# Editing a minibinder against a Vibrio CENP-V/GFA domain protein

The binder covered a surface made largely of loops and strands on its target, a CENP-V/GFA domain-containing protein from Vibrio. That surface included an aromatic patch near the target's C-terminus, loops bearing acidic residues, and several lysine and arginine side chains. The starting binder had 64 residues, arranged as three helices and a short tail.

Target sequence: MTHSDSEEMLTGRCHCGNVTLTIPYPSKTATECNCSICSRYASIWGYFKQSQVTLTIKESGVESYSWGDKEILFYHCKNCGCITHYSSASKSDNDRLAVNYRMFKPALLNNIKIRHFDGADSWTYLD

Starting binder sequence: QVLTARERRRRRRREAARREAQEQLAELEADEGNLSPEEQNELEMLRSLLENGKFYLFFPAALV

Computed backbone of the complex, before any changes:
């Protein structure tokens, strides 16, 4: 498929279409974290300001999961279970929204450098 | 006071998070003026989080 023109946004969705995420551009990098939850989700995070992401959620809704200090809310589609995005529980402290690039066309990642964050141990980017 | 294993892990991770956030900020500031919109957002976020002591929120992992 051709690239969108300067007026078109990029759209990802969960498998069933209940959740749609629209972002203004592909980020230059994405983050793959090896911490216990991110490794299980097999997620690839792209970071945007919350105001840059349009979330459309249909009648099935989304549900969040958090653990530990409960500072991160991981959202999934209540119908198909796809992990779509996460945000900070305290949006006043951190207004970023992380989209899961797994919800977008796989070819999109060809233009994005994946960085590996060692959340399981050192808490550093490995690259 | 004697810290529990959980408290020691949290402290260690918090210290690592500060160092990593400072390193990321330094890299962005070295290129200030040539940053993409995404990188400019990260610069502003890191400055705020470091100032407020919330630097660990920049990363996709929990302290505990």
């Amino acid at each position: 498929m051709t690239h969108s023109d300067s007026e078109e946004m990029l759209t990802g969705r969960c498998h069933c279409g209940n959740v749609t995420l629209t972002i203004p551009y592909p980020s230059k990098t994405a983050t793959e974290c090896n911490c216990s939850i991110c490794s299980r989700y097999a997620s690839i995070w792209g970071y945007f300001k919350q105001s840059q992401v349009t979330l459309t959620i249909k009648e099935s809704g989304v549900e969040s999961y958090s653990w530990g200090d409960k500072e991160i809310l991981f959202y999934h589609c209540k119908n198909c279970g796809c992990i779509t995005h996460y945000s900070s529980a305290s949006k006043s402290d951190n207004d970023r929204l992380a989209v899961n690039y797994r919800m977008f066309k796989p070819a999109l990642l060809n233009n994005i450098k994946i960085r590996h964050f060692d959340g399981a141990d050192s808490w550093t980017y490995l690259d | 006071q004697v810290l529990t294993a959980r408290e020691r892990r949290r402290r260690r991770r918090r210290e690592a998070a500060r160092r990593e956030a400072q390193e990321q900020l330094a890299e962005l500031e070295a290129d200030e003026g040539n940053l993409s919109p995404e990188e400019q957002n990260e610069l502003e976020m890191l400055r705020s989080l470091l100032e407020n002591g919330k630097f660990y929120l920049f990363f996709p992992a929990a302290l505990v």

Every structure here was computed, and every binding outcome was inferred from those structures rather than measured. A script chose the edits, each made to the current lead, meaning the best binder up to that point.

1. Under M45H, the predicted affinity fell sharply, and the starting design remained the current lead. Met45, in binder helix 2, had rested against target Asn94 and Arg96, whereas the histidine variant could not be placed reliably on the target. A flexible methionine may fit along these side chains in a way that a shorter, polar ring cannot.

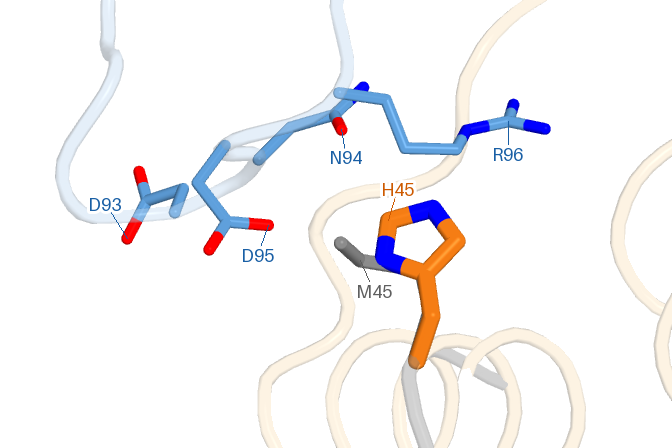
M45H laid onto the earlier design's pose, with the old side chain gray, the new one orange, and target Asp93, Asn94, Asp95 and Arg96 blue. In every panel, a dashed line is a polar contact in that particular model; the description keeps to bonds found in a majority of the models.

2. Binding after S36W was predicted to be stronger, and this variant became the current lead. Ser36, in a binder loop, had only grazed target Lys28, but tryptophan lay against target His3, Ser27 and Lys28. Its broad ring probably covered surface that serine could not reach. Elsewhere, binder Glu20 gained a hydrogen bond to the backbone of target Tyr125, while binder Glu39 and Leu57 lost some packing.

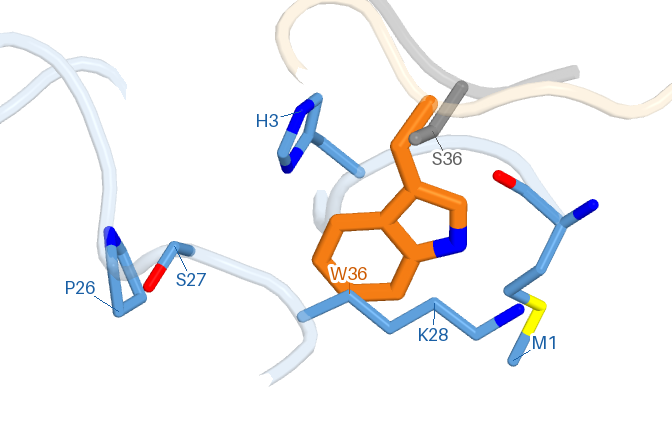
S36W with target His3, Ser27 and Lys28.

3. The model indicated that E38W greatly weakened the interface, so the edit was dropped. Glu38, in binder helix 2, had touched target Ser27 and hydrogen-bonded to the backbone of target Lys28. No dependable binding pose emerged with tryptophan, which is much bulkier and cannot accept a hydrogen bond as a carboxylate does.

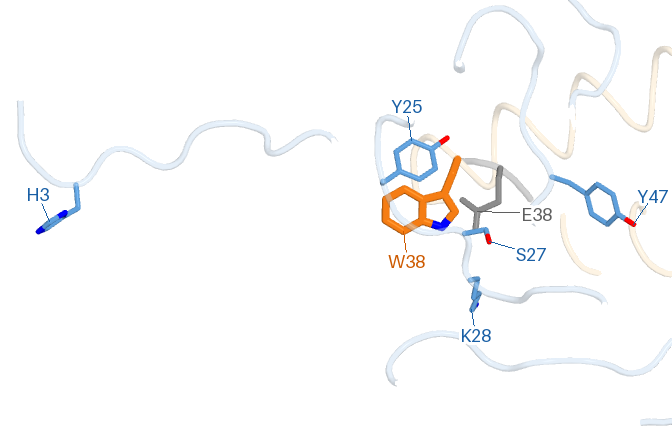
E38W with target Tyr25, Ser27 and Lys28.

4. For Q24V, predicted binding moved in neither direction to any clear degree, and the current lead kept its glutamine. Gln24, in binder helix 1, had hydrogen-bonded to target Arg115 and leaned on target Tyr125. Valine retained only the tyrosine contact, while binder Ala61 picked up packing against target Gly119. The hydrogen bond therefore seemed dispensable, or its loss was offset.

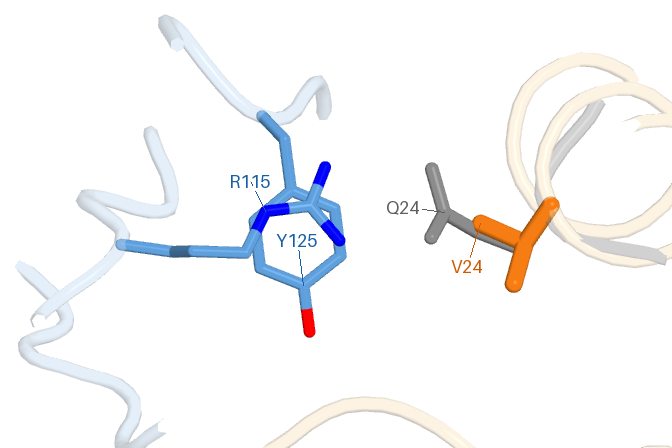
Q24V with target Arg115 and Tyr125.

5. With E20Q applied, binding was expected to be reduced, and the edit was not kept. In binder helix 1, glutamine preserved both the packing of Glu20 against target Tyr125 and Thr124 and its hydrogen bond to the Tyr125 backbone. Binder Gln24, however, lost contact with that tyrosine. This loss or the missing negative charge may have mattered, but the contacts at position 20 did not explain the result.

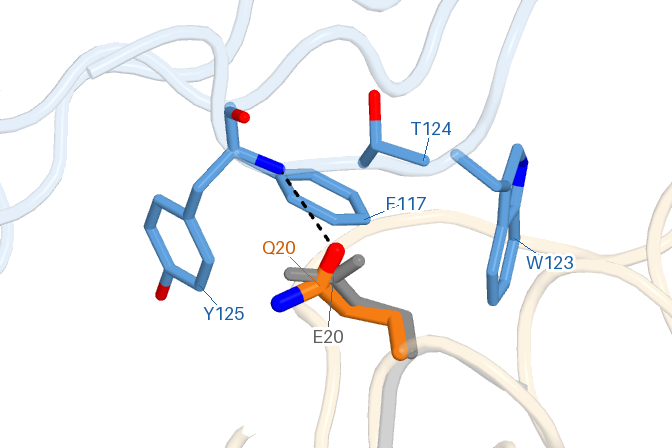
E20Q with target Trp123, Thr124 and Tyr125.

6. The takeaway for W36D was that predicted binding deteriorated badly, so Trp36 stayed. Aspartate traded the ring's packing against target His3, Ser27 and Lys28 for a salt bridge to Lys28. Binder Glu38 and Glu44 gained contacts, but binder Glu20 and Gln24 lost their hydrogen bonds to the target. Broad coverage apparently served this loop position better than a matching charge.

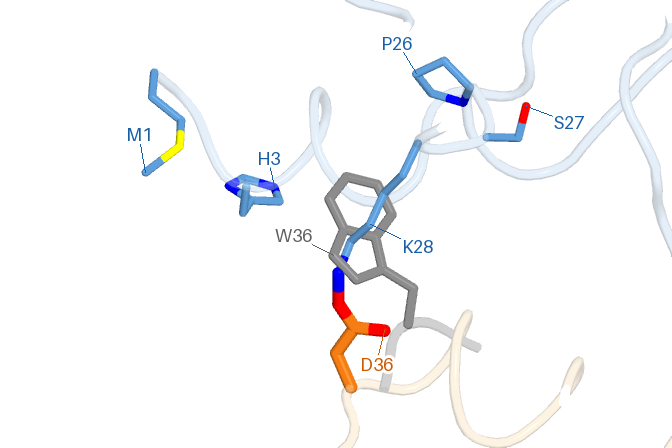
W36D with target His3, Ser27 and Lys28.

7. Under Q24M, the computed affinity moved downward, leaving the current lead unchanged. Like valine, methionine kept contact with target Tyr125 and gave up the hydrogen bond to target Arg115, so that bond alone could not explain the decline. Binder Trp36 also lost contact with target Ser27, perhaps because the longer hydrophobic side chain shifted how the binder sat.

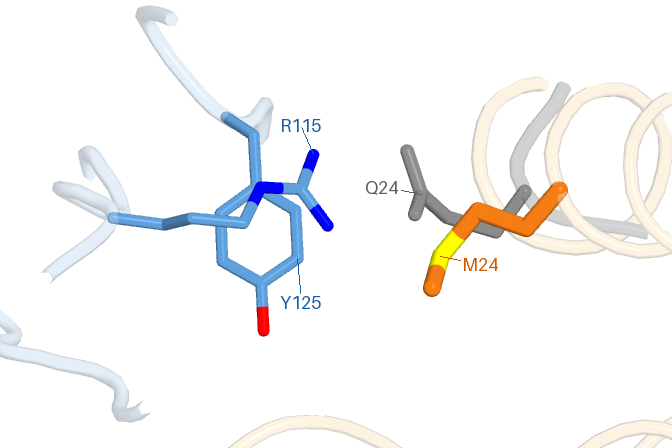
Q24M with target Arg115 and Tyr125.

8. Binding after L49N was predicted to be much weaker, and the edit was discarded. Leu49, in binder helix 2, had only brushed target Asp93, yet the asparagine variant had no trustworthy pose. So light a contact explained little. Leucine may have supported the binder's own fold, since asparagine is more polar and less suited to a helix.

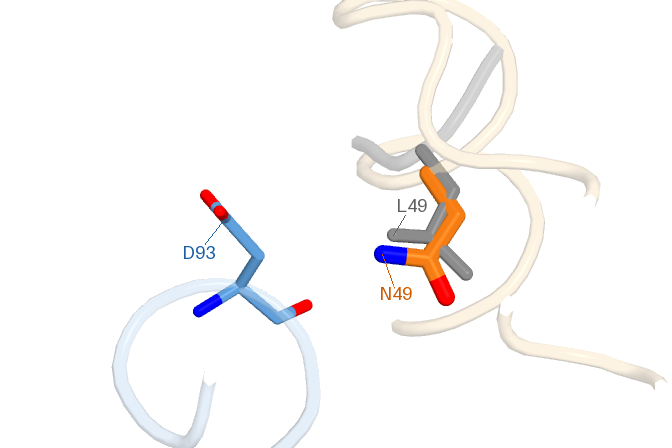
L49N laid onto the earlier design's pose, beside target Asp93.

9. According to the model, K54G severely weakened the interface, so lysine was retained. Lys54, in binder helix 3, had packed against target Asp93 and formed a salt bridge with it. With glycine, the placement of the binder became uncertain. Removing the charge pair and making the helix more flexible could both have contributed.

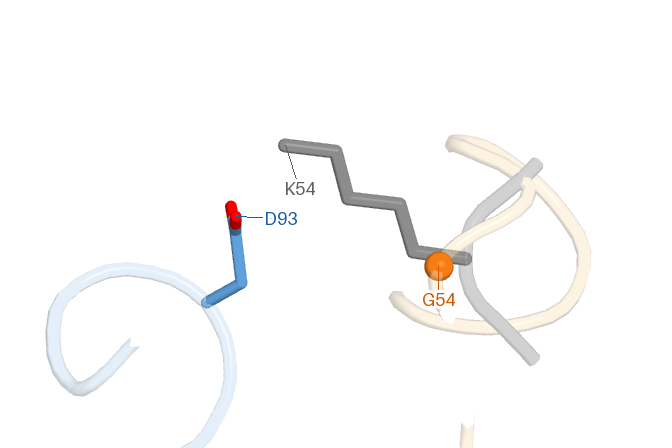
K54G laid onto the earlier design's pose, beside target Asp93.

10. For L57Y, the direction of predicted binding was steeply downward, and the current lead stood. Leu57, in binder helix 3, had lain against target Glu71 while its backbone hydrogen-bonded to target Asn94. The variant yielded no reliable complex. Tyrosine offers the same backbone groups, so its larger, rigid side chain was the likelier difficulty.

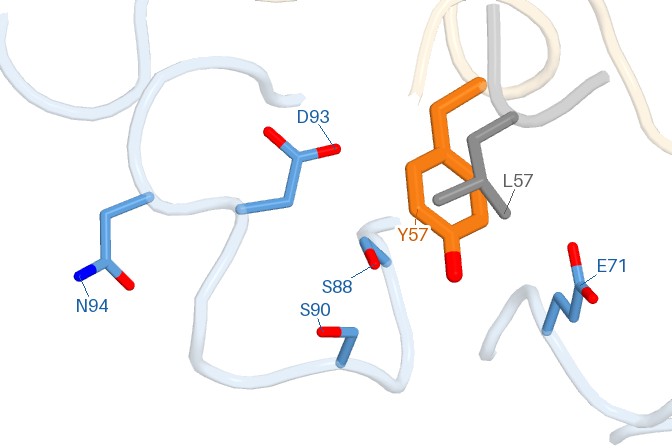
L57Y with target Glu71, Ser90, Asp93 and Asn94.

11. With F59I applied, modelled binding was greatly reduced, and the edit was set aside. Phe59, in the binder's tail, had nestled against the aromatic patch of target Phe117, Trp123 and Tyr125. Isoleucine left the binder without a convincing pose. Although hydrophobic, its smaller, branched side chain probably could not replace a flat ring among other rings.

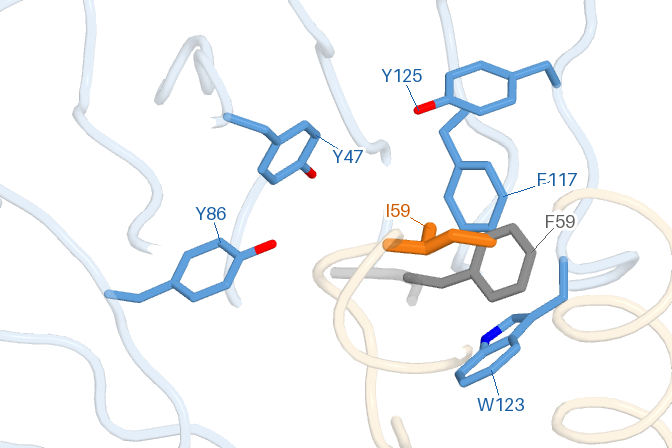
F59I with target Phe117, Trp123 and Tyr125.

12. The takeaway for F59Y was a large deterioration in predicted binding, so Phe59 stayed. Tyrosine preserved the ring that had met target Phe117, Trp123 and Tyr125, but the complex could not be modelled with confidence. The added hydroxyl may have lacked room or a hydrogen-bonding partner. Together with F59I, this suggested a need for both the shape and the nonpolar character of phenylalanine.

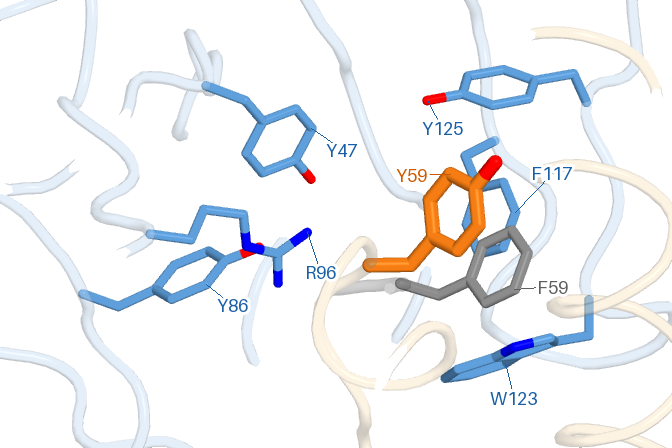
F59Y with target Tyr47, Tyr86, Phe117, Trp123 and Tyr125.

13. Under R13H, the predicted affinity moved upward, and the variant, carrying S36W as well, became the current lead. Arg13, in binder helix 1, had rested on target Trp123. Histidine kept that contact and added a hydrogen bond to the backbone of target Asp121. In the tail, binder Leu63 gained packing and backbone hydrogen bonding with target Asp69. The compact ring may have suited a site offering both an aromatic neighbor and a polar backbone group.

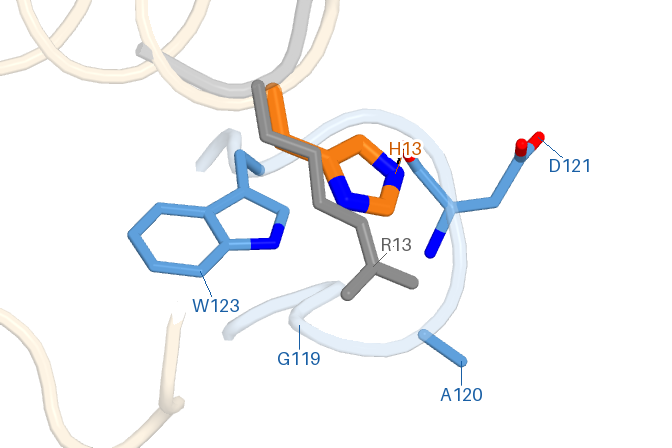
R13H with target Gly119, Ala120, Asp121 and Trp123.

14. Binding after A16R was computed to be far weaker than for the new current lead, and the edit was dropped. Ala16, in binder helix 1, had made only glancing contact with target Ser122 and Trp123. Arginine produced no dependable pose, possibly because a long, charged side chain could not fit so close to that target loop.

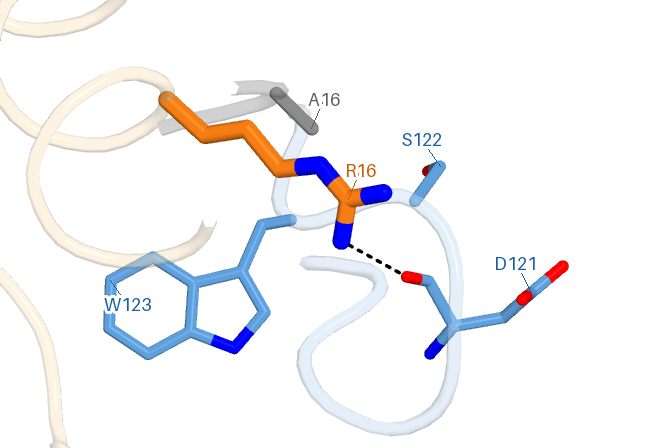
A16R with target Asp121, Ser122 and Trp123.

15. The model indicated that M45H, now tried alongside S36W and R13H, again greatly weakened the interface, so it was not adopted. Binder Met45 had still lain against target Asn94 and Arg96, and histidine once more left the pose unresolved. The same outcome in both backgrounds pointed to a problem with histidine at this position.

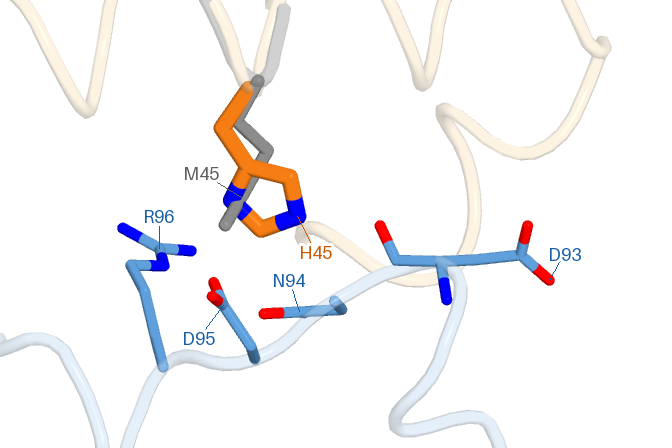
M45H laid onto the earlier design's pose, near target Asn94 and Arg96.

16. For N41A, predicted binding went sharply downward, and asparagine was kept. Asn41, in binder helix 2, had packed against target Lys49, and the alanine variant could not be positioned with any certainty. A methyl group may have been too short to maintain that contact, or less suited than an amide to its polar surroundings.

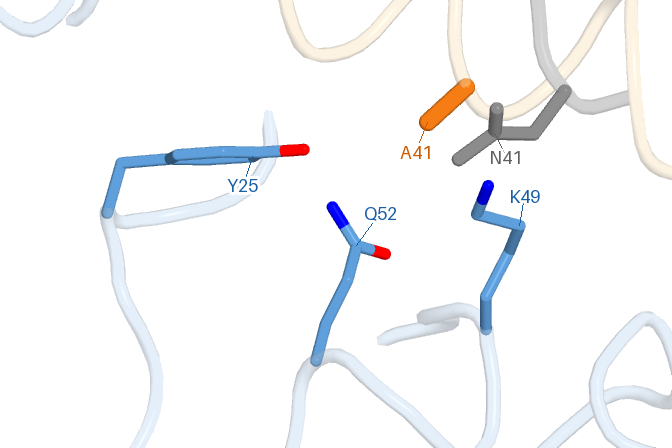
N41A with target Tyr25, Lys49 and Gln52.

17. With F55P applied, binding was expected to be much reduced, and the current lead was unchanged. Neither residue at this position in binder helix 3 touched the target consistently. Binder Arg10 and Arg14 gained salt bridges to target Asp69, but binder Leu63 lost a backbone hydrogen bond to it, and binder Leu49 and Val64 lost contact with target Asp93 and Trp67, respectively. Proline lacks the backbone hydrogen that helices use, so it plausibly distorted the helix and displaced the tail.

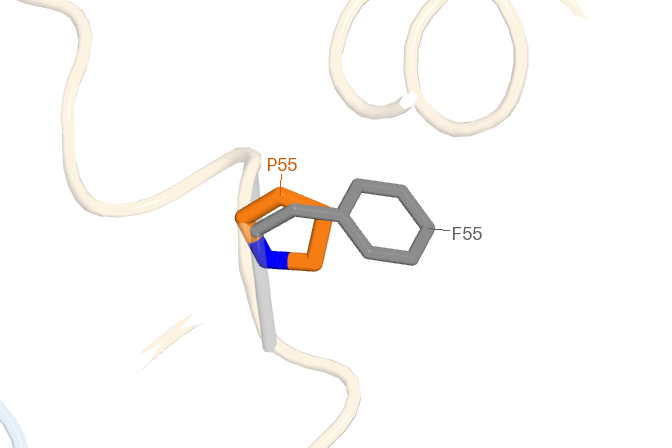
F55P, with no target residue near enough to be drawn.

18. The takeaway for F58Y was that predicted binding deteriorated greatly, and the edit was rejected. Phe58, in binder helix 3, had lain against target Arg96 and hydrogen-bonded to it through the binder backbone. No reliable pose was found with tyrosine. Its hydroxyl may have crowded the interface or the binder's own fold, though the contacts could not settle this.

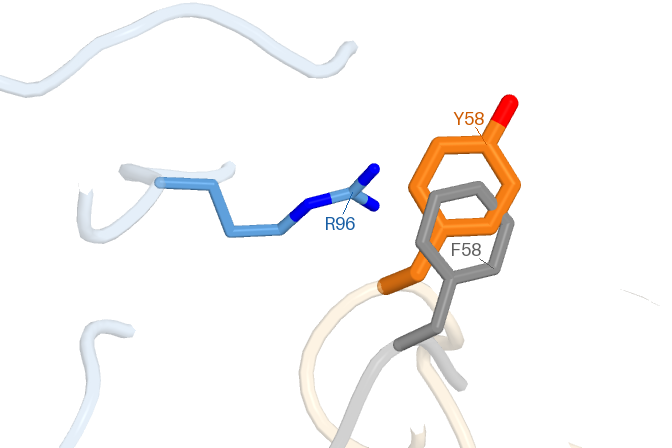
F58Y with target Arg96.

The best design overall was variant 13, which combined S36W and R13H. It was predicted to bind far better than the starting design, and its interface was modelled with confidence.

Final binder sequence: QVLTARERRRRRHREAARREAQEQLAELEADEGNLWPEEQNELEMLRSLLENGKFYLFFPAALV

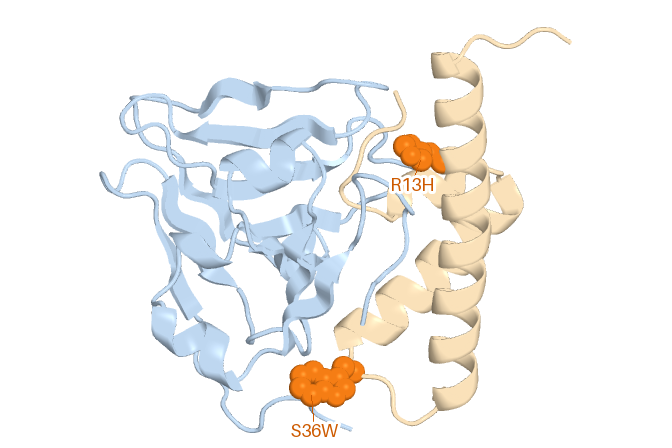
The final complex, with the target pale blue, the binder pale orange, and the side chains changed by S36W and R13H as orange spheres.

The predictions favored a binder that met the target's aromatic patch with phenylalanine at position 59, and target Trp123 and Asp121 with a compact, hydrogen-bonding histidine at 13. On the same helix as that histidine, they preferred a small alanine at 16 and an acidic glutamate at 20, while 24 accepted glutamine or valine more readily than methionine. Around target Ser27 and Lys28, they favored a broad tryptophan ring at binder position 36 and a hydrogen-bond-accepting glutamate at 38, with binder Asn41 against target Lys49. Along target Asp93 to Arg96, they supported keeping the binder's flexible Met45, positive Lys54 and nonpolar Leu49, Leu57 and Phe58.

The predictions argued against adding hydroxyls to binder Phe58 or Phe59, placing bulky residues at 16, 38 or 57, trading the ring at 36 for a small acid, and putting glycine at 54 or proline at 55 in helix 3. Most of these positions were tried with only one alternative, and binder residues 60 to 64 contacted the target but were never edited, so other side chains might also suit this surface.